Designing an antibody Fv against the RNA-binding protein KhpA

Our target was KhpA, an RNA-binding protein from Eubacteriales. The site lay across helices and a glycine-containing loop, with a cluster of arginines beside a hydrophobic patch.

Here is the target sequence: MSTDISELQELLLFLCRSLVLDTEAVQVKIDEQGNTVAMKVTCSPDDMGRLIGRGGRRAQAIRVLMKAKASQVDRRVVIDFVD

And here is the starting antibody: VH: EVKLVESGGGLGQPGGSLRLSCATSGFDFSDVDLNWARQPPGKALEWLGFIMAGILGSTTEYSASVKGRFTISRDNSQGILYLQMNTLRAEDSATYYCARDDPDEPFYWGQGTSVTVSS VL: DVLMTQTPLSLPVSLGDQASISCRFSQSLLNRSAYGFLEWYLQKSGQSPKLLIYKASKRASGVPDRFSGSGSGTDFTLKISRVEAEDLGVYYCFQIFQLPDTFGGGTKLEIK

Predicted starting complex, target first:
Amino acid sequence: MSTDISELQELLLFLCRSLVLDTEAVQVKIDEQGNTVAMKVTCSPDDMGRLIGRGGRRAQAIRVLMKAKASQVDRRVVIDFVD
Amino acid sequence: EVKLVESGGGLGQPGGSLRLSCATSGFDFSDVDLNWARQPPGKALEWLGFIMAGILGSTTEYSASVKGRFTISRDNSQGILYLQMNTLRAEDSATYYCARDDPDEPFYWGQGTSVTVSS
Amino acid sequence: DVLMTQTPLSLPVSLGDQASISCRFSQSLLNRSAYGFLEWYLQKSGQSPKLLIYKASKRASGVPDRFSGSGSGTDFTLKISRVEAEDLGVYYCFQIFQLPDTFGGGTKLEIK
């Protein structure tokens, strides 16, 4: 795993683990497609609402933060919260 | 033991400013989103905006009625939510409420603080 | 933008009556990307709003079972099976499904 993809994964894990009750259940799976890094987040079913937020507003904030970080390393990200 | 207490209300002047505070206790302030709402005398409740948890960059959103005039901020070290009200108008006269927004839970509202804007 | 209409604006009742209050939306709230739902509040004169129902149908702690919420999509209803004096006041629906969060215009439950 390249350094820039590892930095993206670490940031996403940090954000998600800060928002959930069961931090050890959070996983981020990476699928690199050229310049695009697809990231799939799973967690305890009881925590998915804490990641997504009312009206999807937390998920949207996470995507904005991750897109900003990805731009700094010349990457694109696509984030999917898998329930 | 969850508490939210608004303060800083009172008399304001048109075109002037007021800053409201919402002191919190009984929960981890850094982990929650926070909201402001108001109710003018004899009128319906009106949502004003929110500020997200600090880890999410404290992103804010506002209703159209206050956007550009009001600013929501938070002090995570003290557990205090703020509403900076600039360019006050008579229609800003209301009771102002803060709320804790913890996903999958109902909103938890404070008791309110009264603001009167008159010339 | 989601337009929300709460009806009726005034609901005169006798004690013991059933009461029904409606919130209707211009677009369905069934979009599954949202984890926020409809809430119902009662506000008595001079008091802060008190939560009655959250997630459209779940009663808050301490709320009597004569209160029930139902609905999905575009239409949501709060019902009171037998109105008591302590139920009088203004009822609000509150949607936390899509920005901007929105309160209904209120329904005043009052004695005939």

I'll label antibody residues HC or LC, for heavy or light chain, numbered sequentially along each sequence; unlabelled residues belong to the target. At the start, acidic antibody side chains paired with R50, R54, R57 and R58, while CDR-H2 reached F14, L15, S18 and L19. Every structure and binding outcome you'll hear about was computed, and none was measured.

1. HC P103→M was predicted to render the binder neither more nor less potent. In CDR-H3, methionine rested against R50, G53 and R58, just as proline had. The backbone hydrogen bond between HC D102 and R54 disappeared, as did the contact of LC L99 with R57, without evident cost. The starting design remained the running best.

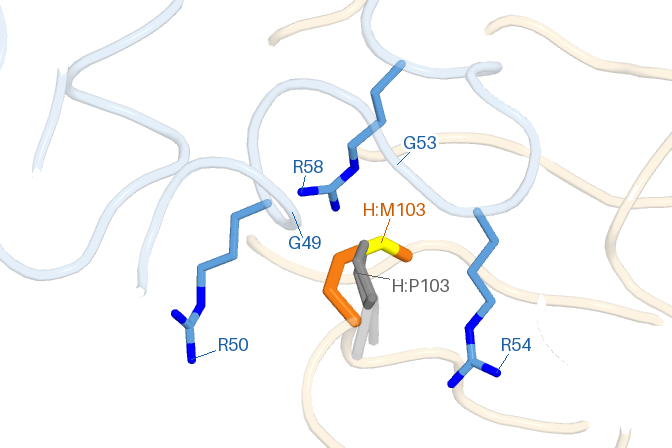
HC P103→M is shown with target G49, R50, G53, R54 and R58, with the old side chain gray, the new one orange and target residues blue. Throughout, dashed lines are the polar contacts of just the one model drawn; the text goes by what most predictions agree on, which may be fewer bonds.

2. The LC L99→E mutant's affinity was estimated to be lower than that of the running best. This CDR-L3 leucine had leaned on R57, and glutamate formed a salt bridge there instead, while HC D102 lost its backbone hydrogen bond to R54. Perhaps the new ion pair did not repay the cost of stripping water from a carboxylate. Leucine stayed.

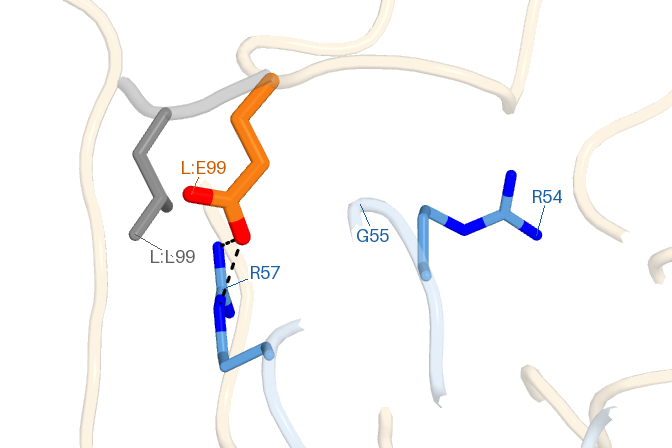
LC L99→E is shown with target R54, G55 and R57.

3. In the predictions, HC I55→Y/LC S33→T/LC D101→E appeared to compromise binding severely. The CDR-H2 isoleucine had covered F14, L15, S18 and L19, whereas tyrosine reached only S18. LC T33 gave up serine's faint contacts, and LC E101 preserved the salt bridge to R57. The links from HC D102's hydrogen bond to R54 and from LC L99 to R57 also went. I suspect the ring fitted the hydrophobic patch poorly, though the mutations came together and were discarded together.

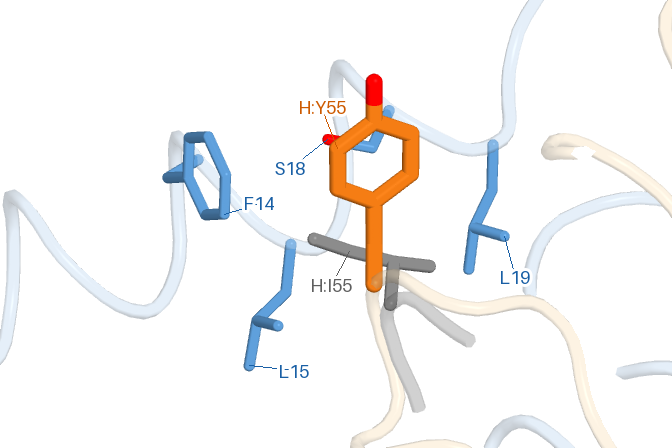
HC I55→Y is shown with target F14, L15, S18 and L19.

4. Against the target, the LC F97→Y mutant was predicted to perform on par with the running best. Either ring merely grazed G55 from CDR-L3, so the added hydroxyl apparently had little to work with. Phenylalanine was retained.

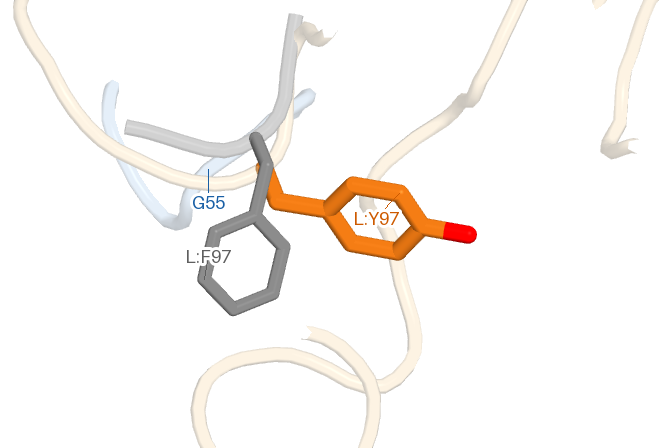
LC F97→Y is shown beside target G55.

5. Were the binder to take on HC D31→S, the modelling indicated, binding would be essentially unchanged. This CDR-H1 position made a backbone hydrogen bond with R58 both before and after, which may explain why removing the charge mattered so little. The mutation was not carried forward.

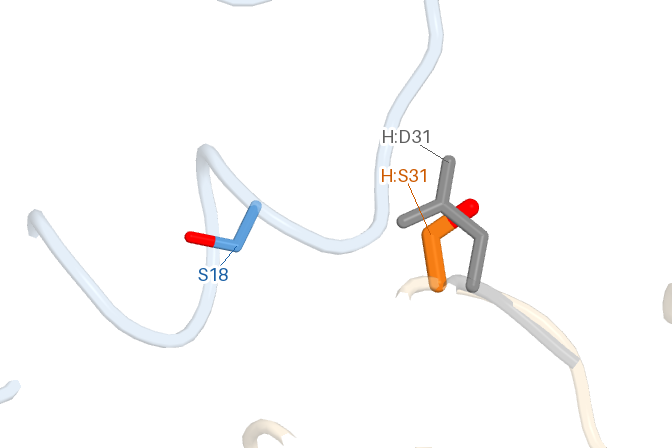
HC D31→S is shown near target S18.

6. LC Y35→H left the binder's predicted potency about where it was. In CDR-L1, tyrosine had lain against M48, G49 and I52 and hydrogen-bonded to D83. Histidine kept the packing without that bond, suggesting that a ring was enough here. The HC D102 hydrogen bond to R54 and the LC L99 contact with R57 dropped out too. Tyrosine stayed.

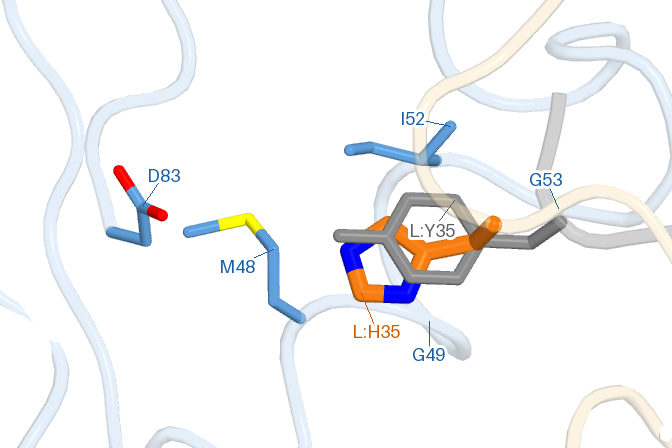
LC Y35→H is shown with target M48, G49, I52, G53 and D83.

7. The HC F107→D mutant's affinity was estimated to be close to that of the running best. Phenylalanine in CDR-H3 had pressed against R54, but aspartate found no stable partner, despite its complementary charge. Backbone hydrogen bonds joining HC D102 and HC E105 to R54 vanished, along with LC L99's contact. Those losses don't explain the neutral result, and the running best stood.

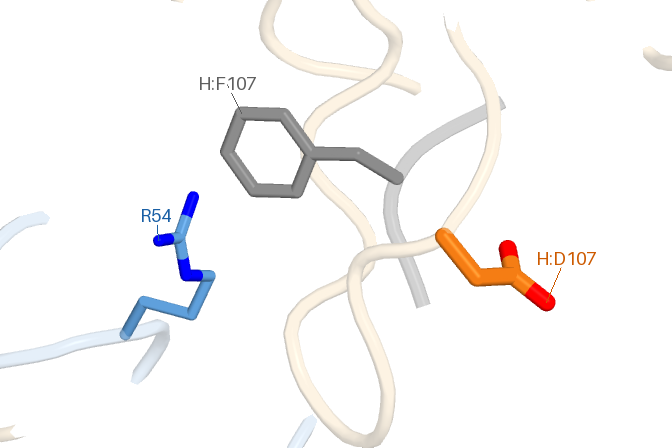
HC F107→D is shown beside target R54.

8. According to the computation, HC M52→L appeared to boost binding greatly. Methionine in CDR-H2 had touched R57 and A61; leucine touched only R57, and LC L99 slipped off that arginine. So the contacts alone don't account for the gain. One possibility is that leucine, being branched and less flexible, gave up less freedom on binding. This mutant became the running best.

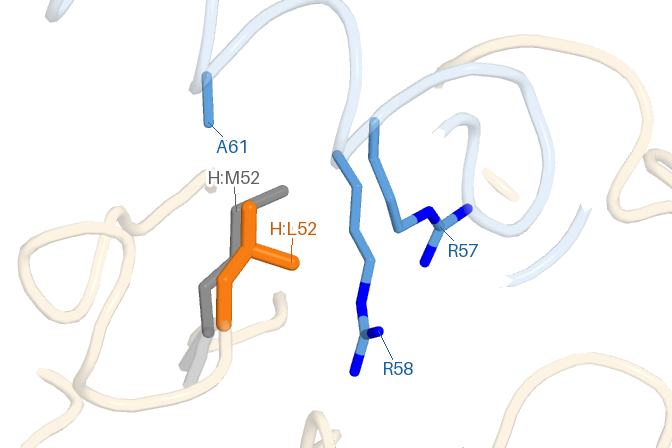
HC M52→L is shown with target R57, R58 and A61.

9. The HC F50→R/HC P106→W/LC G36→T mutant performed worse against the target than the running best in the models. Arginine kept phenylalanine's packing on R57 but placed like charges side by side, a plausible penalty. The other mutated positions lost their glancing contacts with R54 and G55. Elsewhere, LC F37 and LC I96 gained contacts, while HC P103, HC E105 and LC Y35 lost some. No single cause could be isolated, and nothing was kept.

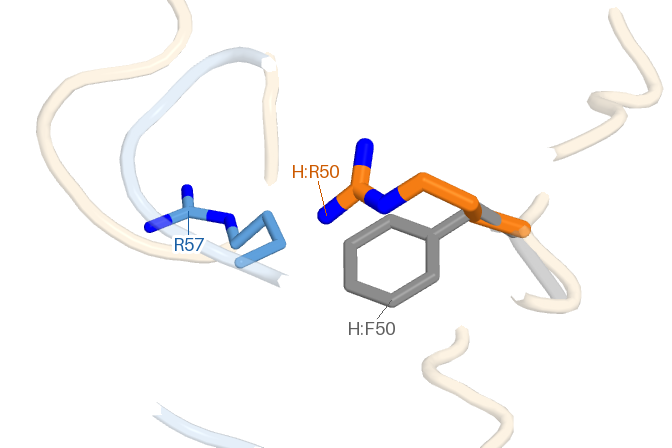
HC F50→R is shown beside target R57.

10. Had the binder taken on HC F50→L/LC F37→H/LC E39→P, the expected result would have been a large loss of binding. HC F50 had rested on R57 and LC F37 on R54, which LC E39 by then only brushed. None of the replacements held a steady contact, and gains elsewhere, including a salt bridge from HC D104 to R50, did not compensate. Aromatic faces suit arginine's flat, charged end, so losing them may have hurt, as might proline's constraint on the backbone. The set was dropped.

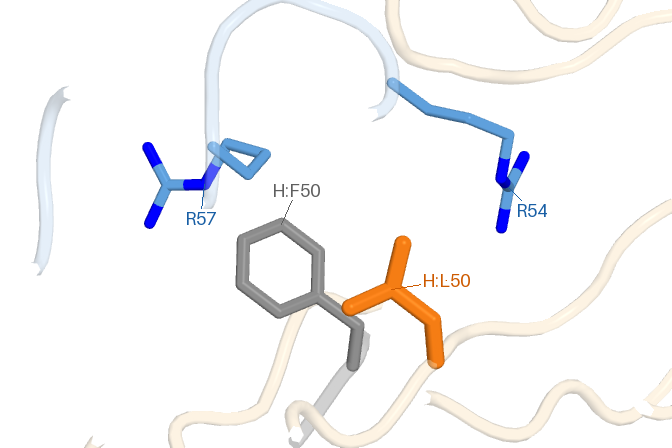
HC F50→L is shown with target R54 and R57.

11. HC A53→V/HC D102→T/LC F37→W was predicted to render the binder more potent. Alanine in CDR-H2 had scarcely reached R58, whereas valine settled against both R58 and L19. Threonine preserved the backbone hydrogen bond to R54, and tryptophan offered that arginine a broader ring than phenylalanine had. HC D31 also traded its hydrogen bond to R58 for a salt bridge with R50. Fuller packing may have helped, but the credit belonged to the whole set, which became the running best.

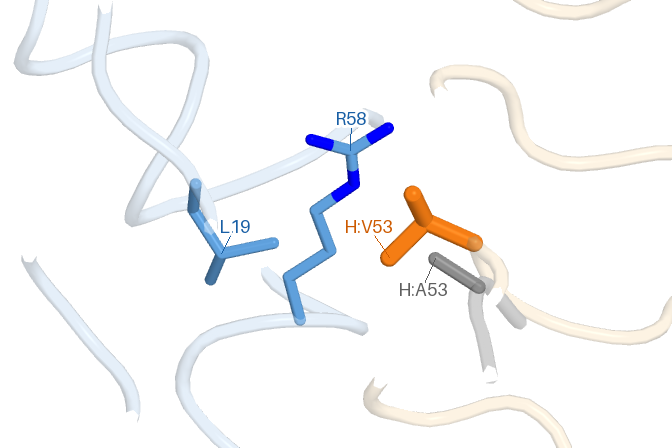
HC A53→V is shown with target L19 and R58.

12. For LC S33→Q, the estimated affinity was near that of the running best. This CDR-L1 serine had no lasting contact, and the longer glutamine only skimmed I52. The position seemed too peripheral for that to matter, and serine remained.

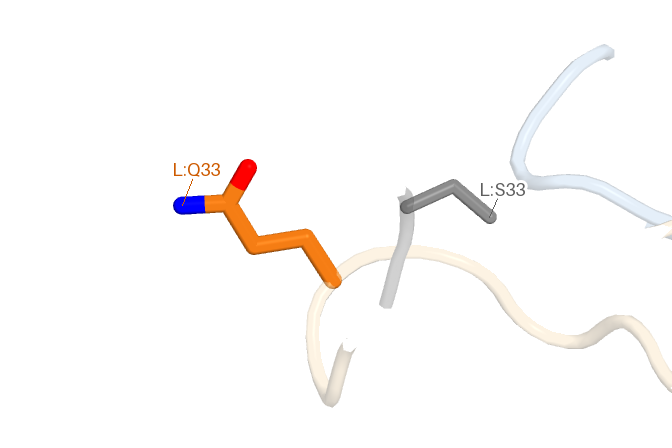
LC S33→Q is shown with the old binder laid onto the new pose and no target residue close enough to draw.

13. By the predictions, HC I55→V appeared to be neutral. Isoleucine contacted F14, S18 and L19 in this running best, and valine reached the same residues. A branched aliphatic side chain one carbon smaller apparently served the patch about equally well. Isoleucine was kept.

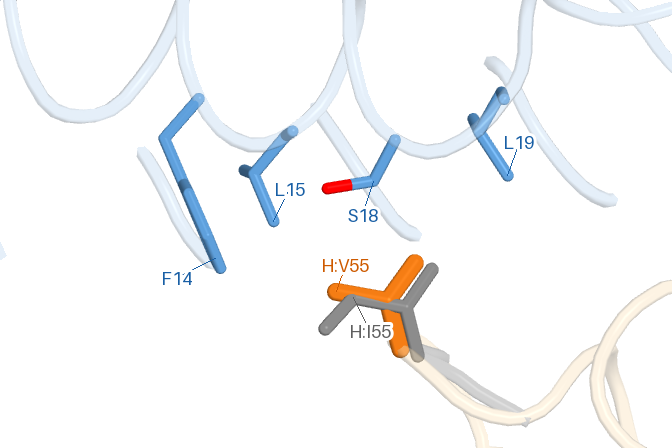
HC I55→V is shown with target F14, L15, S18 and L19.

14. Against the target, the HC S58→Y mutant was predicted to outperform the running best. Neither residue at this CDR-H2 position made steady contact with the target. Nearby, HC L56 gained A61 and HC D31 recovered its backbone hydrogen bond to R58, while HC V53 let go of L19 and HC P103 of R58. The benefit may therefore have been indirect, through how the loop sat. Tyrosine was carried forward.

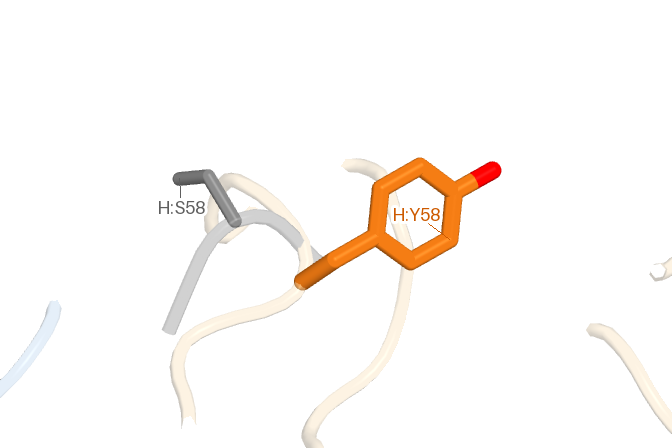
HC S58→Y is shown with no target residue close enough to draw.

15. Were the binder to adopt LC R32→D, the computed result would be no real change in binding. Arginine in CDR-L1 had lacked a stable partner, and aspartate made a salt bridge with R63. Ion pairs at an interface's edge often yield little because water competes for them, which could have been the case here. The running best was unchanged.

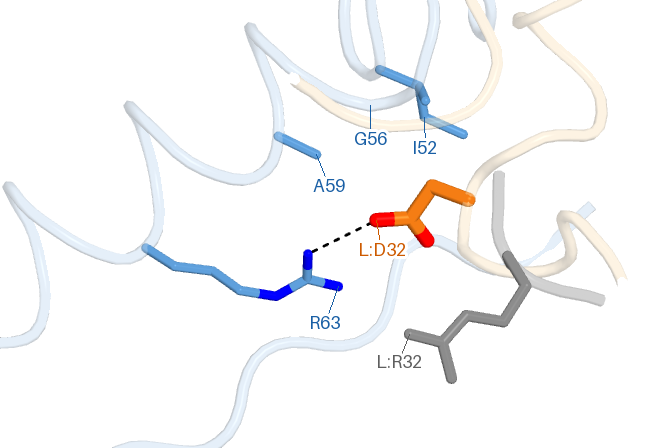
LC R32→D is shown with target I52, G56, A59 and R63, the old binder laid onto the new pose.

16. HC I55→V, now in the presence of HC Y58, rendered the binder neither more nor less potent in the prediction. Valine held F14, S18 and L19 but lost isoleucine's contact with L15, while LC S33 picked up G55. Reaching L15 thus seemed dispensable when the rest of the patch stayed covered. Isoleucine again remained.

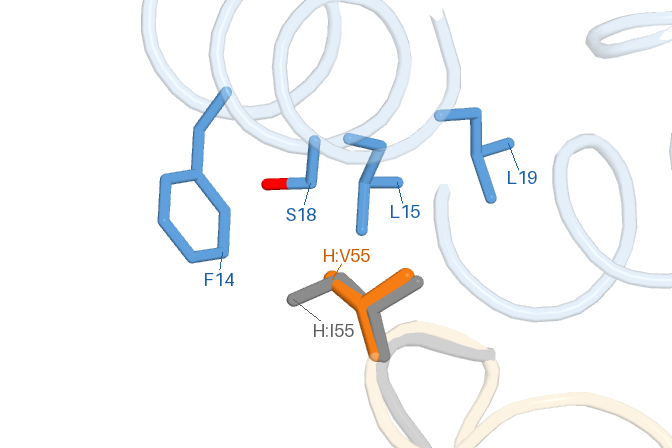
HC I55→V is shown among target F14, L15, S18 and L19.

17. The HC N35→K mutant's affinity was estimated to fall below that of the running best. Asparagine in CDR-H1 had hydrogen-bonded to R57; lysine lost that bond and brought a positive charge near R54. LC E39 gained a salt bridge to R54, but HC T59, HC P103 and HC E105 lost their links to A61, R50 and R54, respectively. Repulsion and the missing bond probably both contributed, and asparagine stayed.

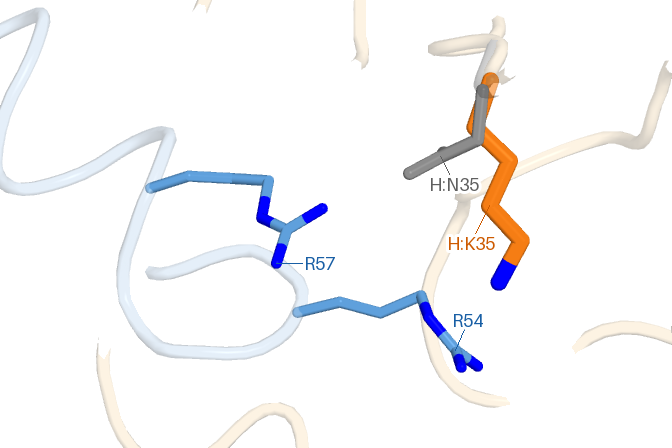
HC N35→K is shown with target R54 and R57.

The overall best, then, was mutant 14, carrying HC M52→L/HC A53→V/HC S58→Y/HC D102→T/LC F37→W. It was predicted to bind far better than the starting design, and its interface was modelled with confidence.

Here is its sequence: VH: EVKLVESGGGLGQPGGSLRLSCATSGFDFSDVDLNWARQPPGKALEWLGFILVGILGYTTEYSASVKGRFTISRDNSQGILYLQMNTLRAEDSATYYCARDTPDEPFYWGQGTSVTVSS VL: DVLMTQTPLSLPVSLGDQASISCRFSQSLLNRSAYGWLEWYLQKSGQSPKLLIYKASKRASGVPDRFSGSGSGTDFTLKISRVEAEDLGVYYCFQIFQLPDTFGGGTKLEIK

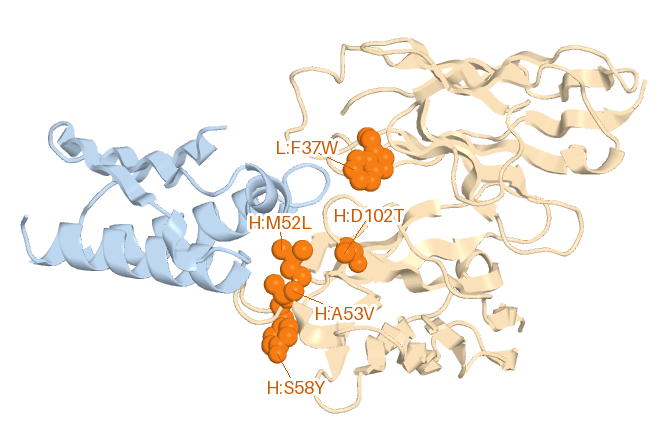
The whole final complex is shown with the target pale blue, the binder pale orange and the side chains that differ from the start as orange spheres.

So what did this target want? The predictions favored surrounding its arginines with acids, aromatic rings and hydrogen-bond partners. In the best design, HC D31 paired with R50, HC D33 with R58, HC D101 with R54 and LC D101 with R57. HC F50 and HC N35 met R57, while LC W37, LC I96 and backbone hydrogen bonds at HC T102 and HC E105 held R54. Not every side chain in contact seemed essential, since the replacements tried at HC D31, HC P103, HC F107 and LC Y35 were tolerated.

They also favored branched aliphatic side chains in CDR-H2: HC L52 and HC V53 against the arginines, isoleucine or valine at HC 55 on the hydrophobic patch, and HC L56 spanning L19, R58, A61 and I62. Leucine at HC 52 gave the largest predicted gain from a single mutation, and tyrosine at HC 58 helped without steady contact.

What they disfavored was positive charge near R54 or R57, a bulky ring at HC 55, and losing the hydrophobic aromatics at HC 50 and LC 37, although of these only lysine at HC 35 was tested alone. And I would avoid adding an acid merely because an arginine lies within reach: the new salt bridge at LC 32 brought no predicted gain, and the one at LC 99 came with a predicted loss.